# Side-chain swaps in an antibody Fv against a 4'-phosphopantetheinyl transferase

The target is a 4'-phosphopantetheinyl transferase family protein from Brevibacillus porteri: MSHSHKLVAFAFSRDRLLGVDVEHLRHIPEMEQLMSYFHPVEREGILRLPSDEQQQAFFDCWTRKEAFVKATGEGLSRPLDSFFMEKQDGSFTVNGAGIRSGDWKIYGFTPGRGYAGAVAIRRERP

The starting Fv, with its heavy (HC) and light (LC) chains each numbered sequentially: VH: QVQLQQPGAELVKPGASVKLSCKASGYTFTIDIAHWVKQRPGHGLEWIGEIFPEFDVINYNEKIQKKATLTADKSSSTAFMQLSSLTSEDSAVYYCARFFIDIDEMVWGAGTTVTVSS VL: DILLTQSPAILSVSPGERVSFSCRASQSVRDNLHWYQQRTNGSPRLLIKYATTLASGIPSRFSGSGSGTDFTLSINSVESEDIANYYCQQDYTAPYTFGSGTKLEIK

Computed backbone of the complex, before any changes:
Amino acid sequence: MSHSHKLVAFAFSRDRLLGVDVEHLRHIPEMEQLMSYFHPVEREGILRLPSDEQQQAFFDCWTRKEAFVKATGEGLSRPLDSFFMEKQDGSFTVNGAGIRSGDWKIYGFTPGRGYAGAVAIRRERP
Amino acid sequence: QVQLQQPGAELVKPGASVKLSCKASGYTFTIDIAHWVKQRPGHGLEWIGEIFPEFDVINYNEKIQKKATLTADKSSSTAFMQLSSLTSEDSAVYYCARFFIDIDEMVWGAGTTVTVSS
Amino acid sequence: DILLTQSPAILSVSPGERVSFSCRASQSVRDNLHWYQQRTNGSPRLLIKYATTLASGIPSRFSGSGSGTDFTLSINSVESEDIANYYCQQDYTAPYTFGSGTKLEIK
């Protein structure tokens, strides 16, 4: 059963926005061209990896960025190269114009064997 | 502060099933990943699997014989693990550990001691 | 599976001494290596996450170092409440695995 089309929603029972993305890990002949849409920090980070790790890293990055733009409701209207994710231990924070430091938490997870996933959560301030 | 409640002990007969619970209190969020870990004396700690209830994601340790079925009830903030077809090798302490994503906190239960005895 | 080998199996030290616990992974886990303390009759308690980061509420006498395949947990001045078993754990590749543990004893 494919998980790539399963997770499309904001949860209305919560005080906060969330977004999710899930992708099947697969060979993409045009992966380097698609990486040109990522922020340079992320693209260069993926390209430094051994070639056999780049596919996983690409989908990890793709799912994080998609989860975030879904959570904000912006989708394709926010260019993927206008922000980048910075790893802090097992999660990520978002850096970009109009984004307040600490407002967002991005967490990668494994939806199933052969898949990458990420969830983006807007943090409630005290 | 988030706390996890697990029953302390379960005594079961060989061949039976048992359903273990792990209830979170202190927060009403359901955005967490619940892990289950088995500990037998002399065999160390063994990861059984994880469930992410918000997205209906379940991952099992594929390197061990499947004994466990993971479920969750988000309305009660409770994760469950059912163990089936029990043998003496299933006698162990079973821990739940839940990672609450929005507060970056991993919380462990006190564990349930399962004893399989005729 | 990624095997985590912990050595030595038992450490016996006096209060106030520095101790170090070793964990070697059979293949690189990058920084996805965590350290746990487990006291007798207790549940595991996270000490160090991602090789070097102190978990919330953990005293600063605990520290972690290493990356890839070789990792160290240190206590710079051992206290009596540190009597426990110590485990490393990786979550880089499923199935997630634990080391066999090192028991700390206080003389």
């Amino acid at each position: 059963m494919s998980h790539s089309h399963k997770l499309v929603a904001f949860a209305f029972s919560r005080d906060r926005l969330l977004g999710v993305d899930v992708e099947h890990l697969r060979h993409i002949p045009e992966m380097e061209q698609l990486m040109s849409y990522f922020h340079p920090v992320e693209r260069e980070g993926i390209l430094r990896l051994p070639s056999d790790e780049q596919q996983q890293a690409f989908f990890d990055c793709w799912t994080r960025k998609e989860a975030f733009v879904k959570a904000t409701g912006e989708g394709l209207s926010r260019p993927l190269d206008s922000f980048f994710m910075e790893k802090q231990d097992g999660s990520f924070t978002v850096n970009g114009a109009g984004i307040r430091s600490g407002d967002w938490k991005i967490y990668g997870f494994t939806p199933g064997r052969g898949y990458a996933g990420a969830v983006a959560i807007r943090r409630e301030r005290p | 502060q988030v706390q996890l409640q697990q029953p302390g002990a379960e005594l079961v007969k060989p061949g039976a099933s048992v359903k273990l619970s792990c209830k979170a209190s202190g927060y009403t969020f359901t955005i967490d990943i619940a892990h289950w870990v088995k500990q037998r004396p002399g065999h160390g700690l063994e990861w059984i699997g994880e469930i992410f209830p918000e997205f209906d994601v379940i991952n099992y340790n594929e390197k061990i014989q499947k004994k466990a079925t993971l479920t969750a009830d988000k309305s009660s903030s409770t994760a469950f693990m059912q163990l089936s077809s029990l043998t003496s090798e299933d006698s162990a302490v079973y821990y739940c550990a839940r990672f609450f994503i929005d507060i970056d906190e991993m919380v462990w239960g006190a564990g349930t001691t399962v004893t399989v005895s005729s | 599976d990624i095997l985590l080998t912990q050595s030595p199996a038992i450490l016996s030290v006096s209060p106030g001494e520095r101790v170090s616990f070793s964990c070697r992974a059979s293949q690189s886990v990058r920084d996805n290596l965590h350290w746990y303390q487990q006291r007798t009759n207790g549940s595991p308690r996270l000490l160090i996450k991602y090789a070097t980061t102190l978990a919330s509420g953990i005293p600063s006498r605990f520290s972690g170092s290493g990356s890839g395949t070789d990792f160290t947990l240190s206590i710079n001045s051992v206290e009596s409440e540190d009597i426990a078993n110590y485990y490393c754990q990786q979550d880089y590749t499923a199935p997630y695995t634990f080391g066999s543990g090192t028991k700390l004893e206080i003389k």

All structures and binding effects here are computed predictions rather than measurements.

## Design 1: HC Ile33 to Phe, HC Ile101 to Trp

With HC Ile33 to Phe and HC Ile101 to Trp, the Fv is predicted to bind far more weakly. Both isoleucines originally rest on target Tyr107, and HC Ile101 also meets target Ile121. The aromatics may be too bulky, but the variant cannot be placed reliably, and neither swap can be singled out. The starting design remains the current lead.

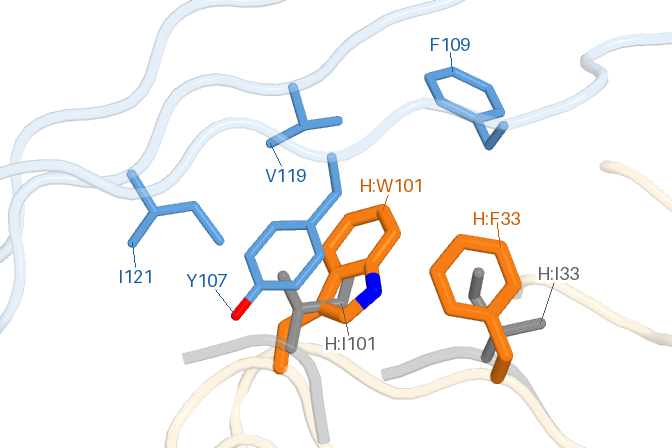
HC Ile33 to Phe and HC Ile101 to Trp near target Tyr107 and Ile121, with old side chains gray, new ones orange and target residues blue. Throughout, dashed lines are the polar contacts of just the one model drawn; the description keeps to bonds found in a majority of the models.

## Design 2: HC Phe55 to Val

HC Phe55 to Val gives tighter predicted binding and becomes the current lead. Phenylalanine lay against target Leu18, Val20 and Val119. Valine sits on target Val20 and Phe109, while HC Phe52 picks up target Val119. A smaller hydrophobic residue probably lets CDR-H2 settle better against these strands.

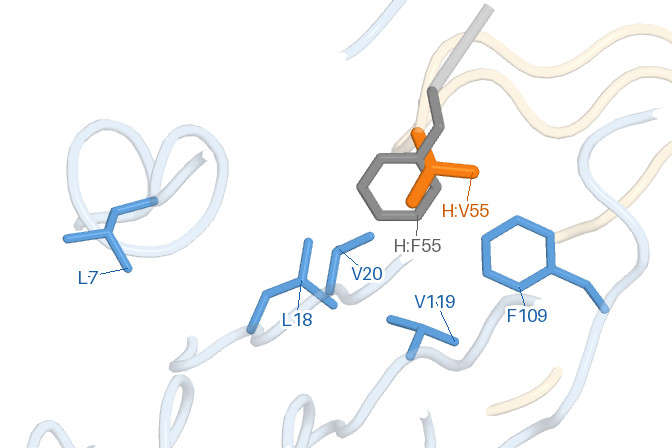
HC Phe55 to Val among target Leu18, Val20, Phe109 and Val119.

## Design 3: LC Lys49 to Tyr

The framework swap LC Lys49 to Tyr weakens predicted binding and is dropped. Lysine only grazed target Asp89, whereas tyrosine hydrogen-bonds to it and packs against it. However, neighboring LC Tyr50 trades target Asp89 for Lys87. That rearrangement, or losing a positive charge near an acid, may outweigh the new bond.

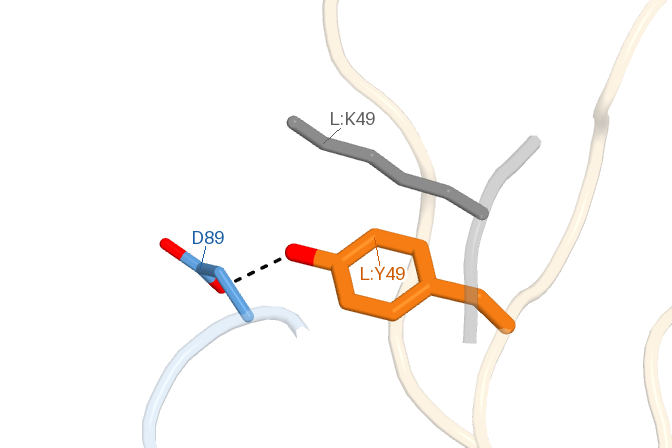
LC Lys49 to Tyr beside target Asp89.

## Design 4: HC Ile33 to Thr, HC Ile103 to Tyr

Pairing HC Ile33 to Thr with HC Ile103 to Tyr leaves predicted binding about the same, so the current lead stays. Threonine keeps the contact with target Tyr107, while tyrosine loses isoleucine's faint touch on target Arg123. Contacts gained elsewhere, including a hydrogen bond from HC Asp104 to target Ser91, bring no net benefit.

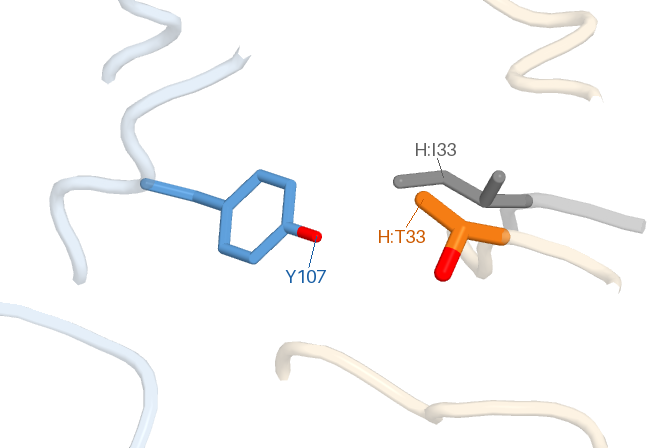
HC Ile33 to Thr next to target Tyr107.

## Design 5: HC Asn59 to Gln, LC Arg30 to Lys

Predicted binding hardly moves with HC Asn59 to Gln and LC Arg30 to Lys, and neither is kept. Glutamine preserves the hydrogen bond to the backbone of target Thr110. Lysine gives up arginine's salt bridge with target Glu53, and HC Phe52 slips off target Val119, suggesting that neither contact is essential.

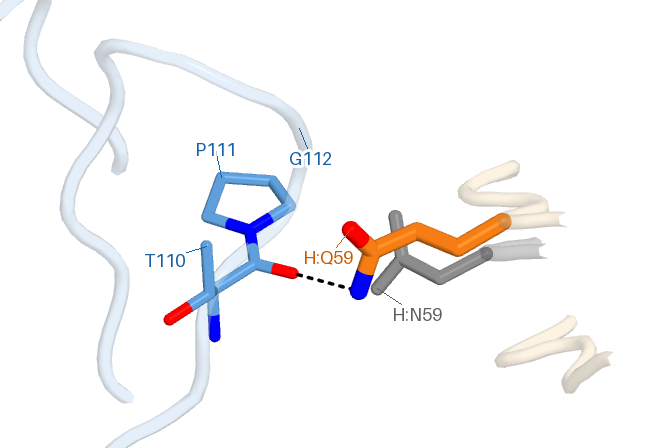
HC Asn59 to Gln alongside target Thr110, Pro111 and Gly112.

## Design 6: HC Ile31 to Pro, HC Ile101 to Glu

A design carrying HC Ile31 to Pro and HC Ile101 to Glu is predicted to bind much more weakly and is discarded. In the current lead, both isoleucines touch target Ile121, with HC Ile101 also against target Lys105 and Tyr107. No trustworthy complex emerges afterward. Proline could distort CDR-H1, or glutamate could be costly to bury on a greasy patch.

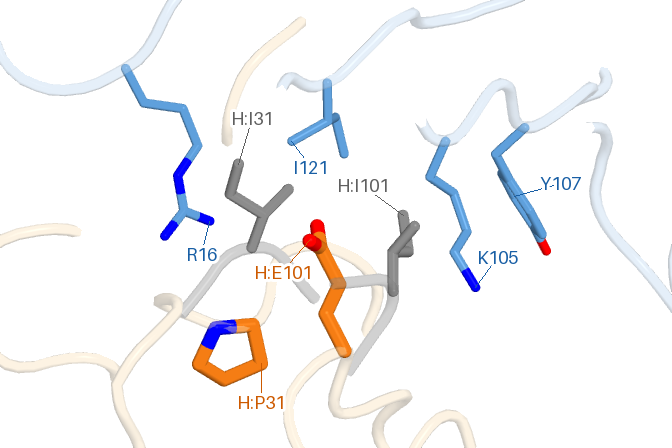
HC Ile31 to Pro and HC Ile101 to Glu, overlaid on the earlier pose, near target Lys105, Tyr107 and Ile121.

## Design 7: HC Asp104 to Pro

HC Asp104 to Pro sharply weakens predicted binding, leaving the current lead in place. The aspartate formed a salt bridge with target Lys105, and the variant has no dependable binding geometry. Proline removes the charge and also restricts the backbone, so a misshapen CDR-H3 may be part of the cost.

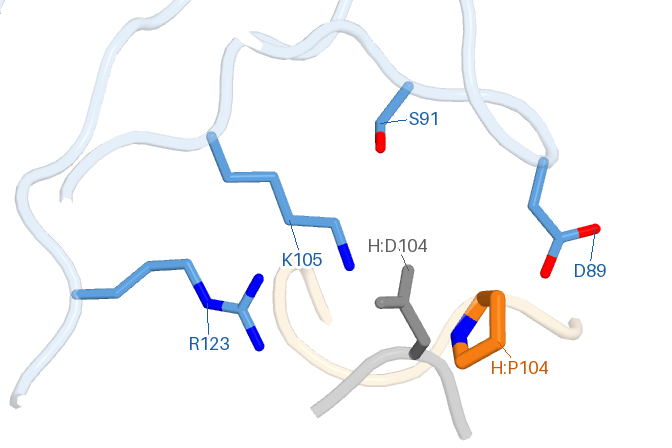
HC Asp104 to Pro with target Asp89, Ser91, Lys105 and Arg123.

## Design 8: HC Phe52 to Trp

After HC Phe52 to Trp, the Fv is predicted to bind more weakly, so phenylalanine stays. Tryptophan retains target Phe109 and Val119 and adds Tyr107, while HC Asn59 gains a hydrogen bond to the backbone of target Pro111. The binder also shifts position, which suggests that accommodating the larger ring compromises the overall fit.

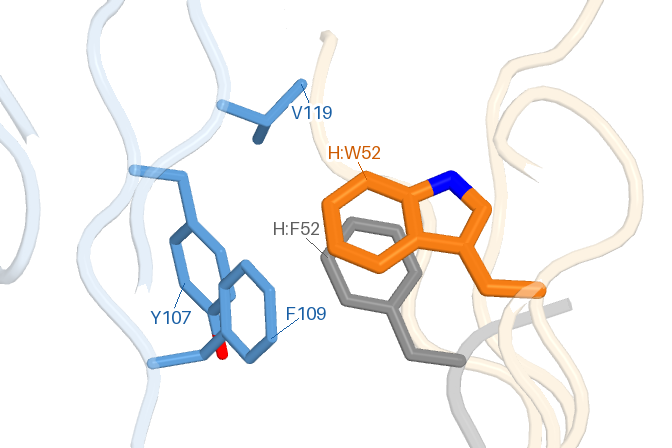
HC Phe52 to Trp beside target Tyr107, Phe109 and Val119.

## Design 9: HC Asp102 to Tyr

Changing HC Asp102 to Tyr makes predicted binding far weaker, and the swap is rejected. Aspartate had a salt bridge with target Arg16 and a backbone hydrogen bond with target Arg123. Tyrosine spreads across target Arg16, Ile121, Arg123 and Glu124, hydrogen-bonding to the last one's backbone, while HC Glu54 loses target Leu18. Broader packing apparently cannot replace an acid beside these arginines.

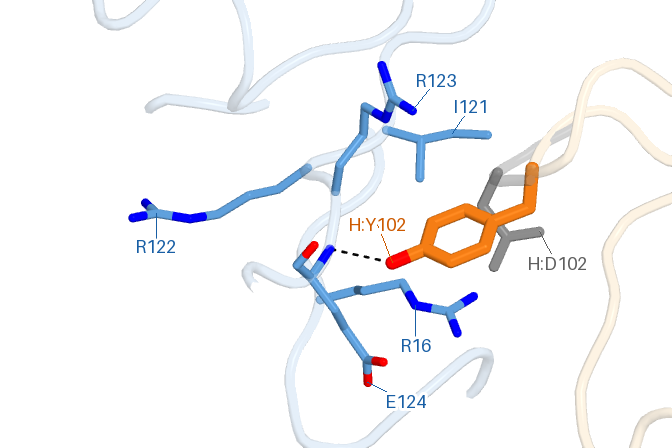
HC Asp102 to Tyr among target Arg16, Ile121, Arg123 and Glu124.

## Design 10: HC Asn59 to His, LC Asp31 to Gly

With HC Asn59 to His and LC Asp31 to Gly, the design is predicted to bind about as tightly as the current lead, which stands. Histidine keeps the hydrogen bond to the backbone of target Thr110 and adds some packing there. Glycine removes only a marginal contact with target Lys87.

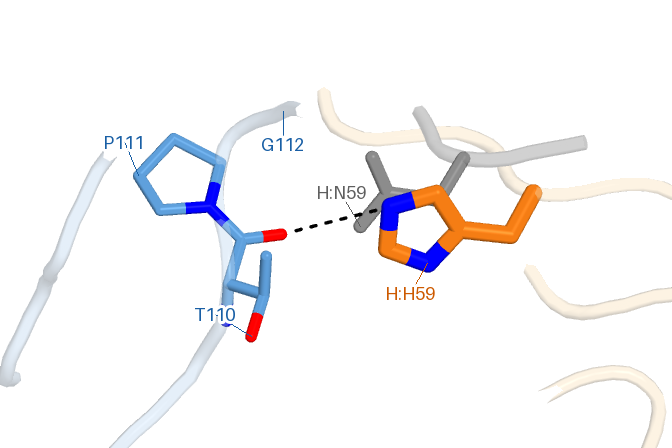
HC Asn59 to His by target Thr110, Pro111 and Gly112.

## Design 11: HC Asp102 to Glu, LC Thr53 to Ser

HC Asp102 to Glu plus LC Thr53 to Ser is predicted to bind more tightly, and both swaps enter the current lead. Glutamate keeps the salt bridge with target Arg16 and exchanges the backbone hydrogen bond with target Arg123 for packing against target Ile121. Serine, like threonine, hydrogen-bonds to target Asp89. Extra reach with the same charge is a plausible explanation, though the serine could contribute too.

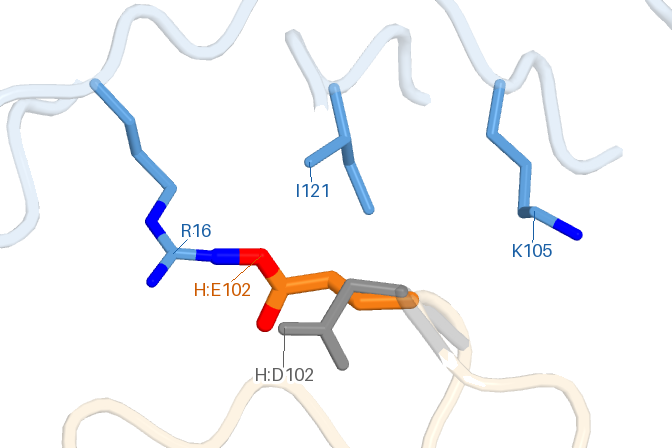
HC Asp102 to Glu near target Arg16, Lys105 and Ile121.

## Design 12: HC Phe29 to Pro

HC Phe29 to Pro makes little difference to predicted binding and is not adopted. The CDR-H1 phenylalanine leaned on target Arg14 and Arg16, whereas proline has no lasting contact. That packing seems to contribute little.

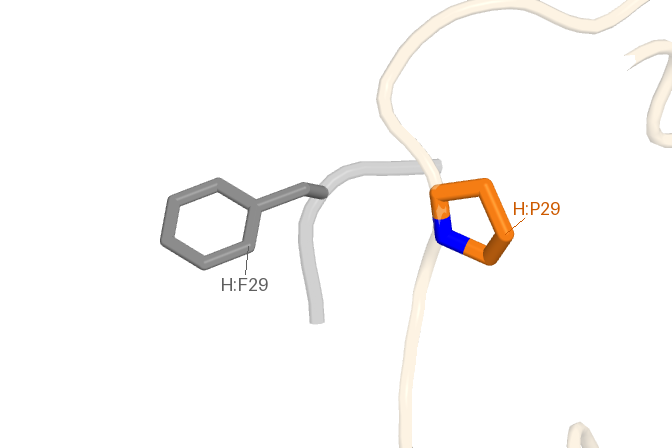
HC Phe29 to Pro, with the old binder overlaid on the new pose and no target residue near enough to draw.

## Design 13: HC Val55 to Leu, LC Arg30 to Glu

Combining HC Val55 to Leu with LC Arg30 to Glu produces much weaker predicted binding, so both are dropped. Leucine keeps target Val20 and Phe109 and adds Ala11. Glutamate loses the salt bridge with target Glu53 and merely brushes target Lys87. Design 5 tolerated losing that bridge, so charge repulsion or crowding by leucine seems likelier, but the two cannot be separated.

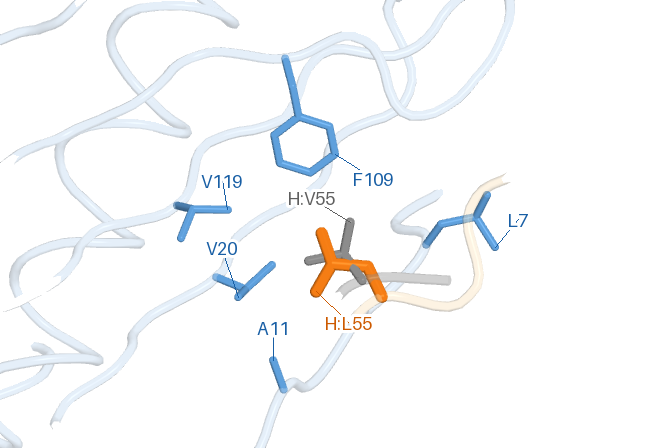
HC Val55 to Leu among target Ala11, Val20 and Phe109.

## Design 14: HC Glu54 to Asp

Shortening HC Glu54 to Asp leaves predicted binding essentially unchanged, and the current lead keeps glutamate. The longer side chain rested against target Leu18, while aspartate finds no stable partner. This contact is probably a minor one.

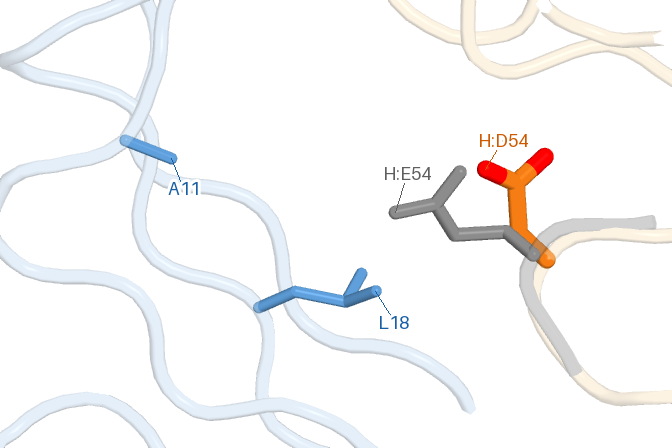
HC Glu54 to Asp with target Ala11 and Leu18.

## Design 15: HC Val57 to Ile, HC Asp104 to Pro

An Fv with HC Val57 to Ile and HC Asp104 to Pro is predicted to bind far more weakly and is set aside. Isoleucine holds target Pro111 and adds Phe109, and HC Asn59 gains a hydrogen bond to the backbone of target Pro111. Proline only skims target Asp89 and Ser91. Design 7 makes it the likely culprit. Since HC Asp104 scarcely reaches target Lys105 in the current lead, loop distortion may matter more than the salt bridge.

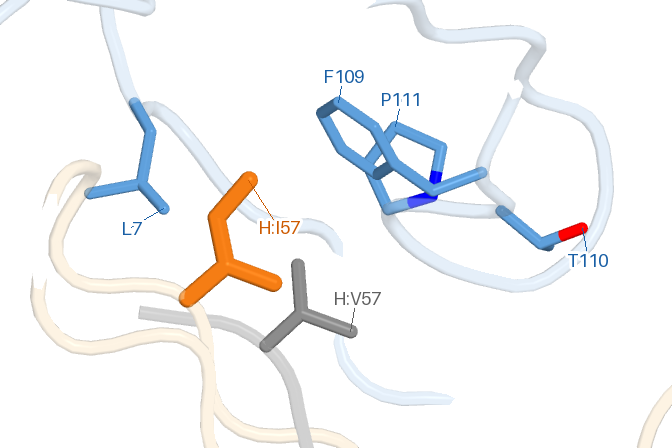
HC Val57 to Ile near target Phe109, Thr110 and Pro111.

## Design 16: LC Asp31 to Asn, LC Ala94 to Leu

LC Asp31 to Asn together with LC Ala94 to Leu tightens predicted binding, and both are kept. Aspartate formed a salt bridge with target Lys87 in the preceding lead, but asparagine makes only glancing contact. In CDR-L3, alanine had no consistent partner, whereas leucine lies against target Thr110 and Gly112 and makes a backbone hydrogen bond with target Arg113. This foothold plausibly outweighs the lost bridge, although neither swap is tested alone.

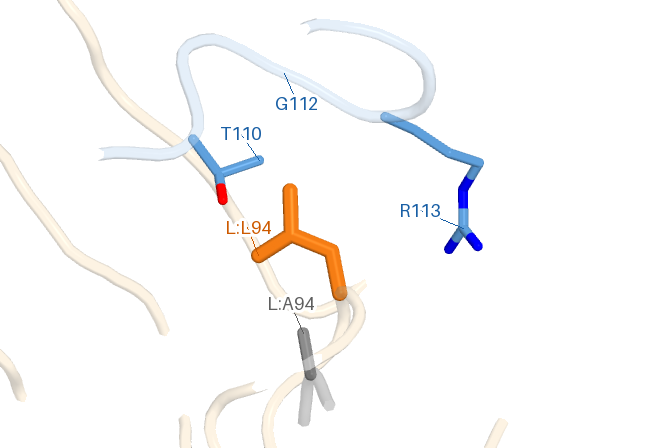
LC Ala94 to Leu beside target Thr110, Gly112 and Arg113.

## The resulting Fv and what the predictions favor

Design 16 is the best overall and is predicted to bind far more tightly than the start, with a confidently modelled interface. It carries HC Phe55 to Val, HC Asp102 to Glu, LC Asp31 to Asn, LC Thr53 to Ser and LC Ala94 to Leu.

Its sequence: VH: QVQLQQPGAELVKPGASVKLSCKASGYTFTIDIAHWVKQRPGHGLEWIGEIFPEVDVINYNEKIQKKATLTADKSSSTAFMQLSSLTSEDSAVYYCARFFIEIDEMVWGAGTTVTVSS VL: DILLTQSPAILSVSPGERVSFSCRASQSVRNNLHWYQQRTNGSPRLLIKYATSLASGIPSRFSGSGSGTDFTLSINSVESEDIANYYCQQDYTLPYTFGSGTKLEIK

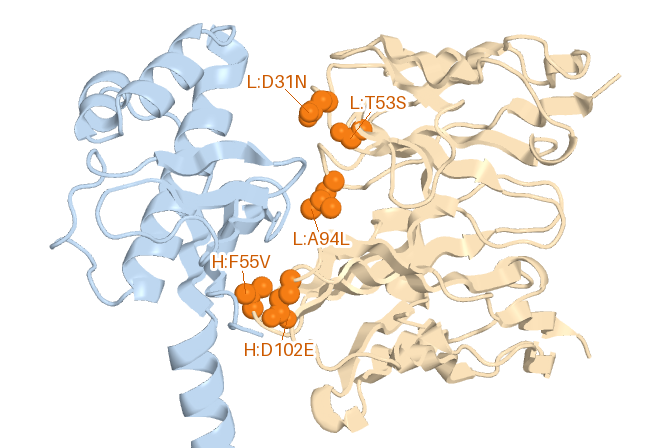
The whole final complex, with the target pale blue, the binder pale orange and side chains that differ from the start as orange spheres.

The predictions favor a closely fitted hydrophobic center on the target's strands. HC Ile31, Ile33, Phe99 and Ile101 cover target Tyr107 and Ile121, while HC Phe52 and a compact HC Val55 cover target Val20, Phe109 and Val119. The adjoining target loop, Thr110 to Arg113, takes aliphatic side chains at HC 57 and LC 94 and a hydrogen-bonding one at HC 59.

Around that center, they favor complementary polar groups: HC Asp104 facing target Lys105, a positive LC 30 near target Glu53, and LC Lys49 plus a small hydroxyl residue at LC 53 by target Asp89. An acid also appears preferable at HC 102, although its bridge to target Arg16 is not among the final model's contacts.

They argue against proline at HC 104, tryptophan at HC 52, and tyrosine at HC 102 or LC 49. From paired swaps only, they also caution against bulky or charged replacements for the central isoleucines, leucine at HC 55 and an acid at LC 30. Several designs gain contacts yet are predicted to bind more weakly, so fit and charge look like better guides than added contact alone.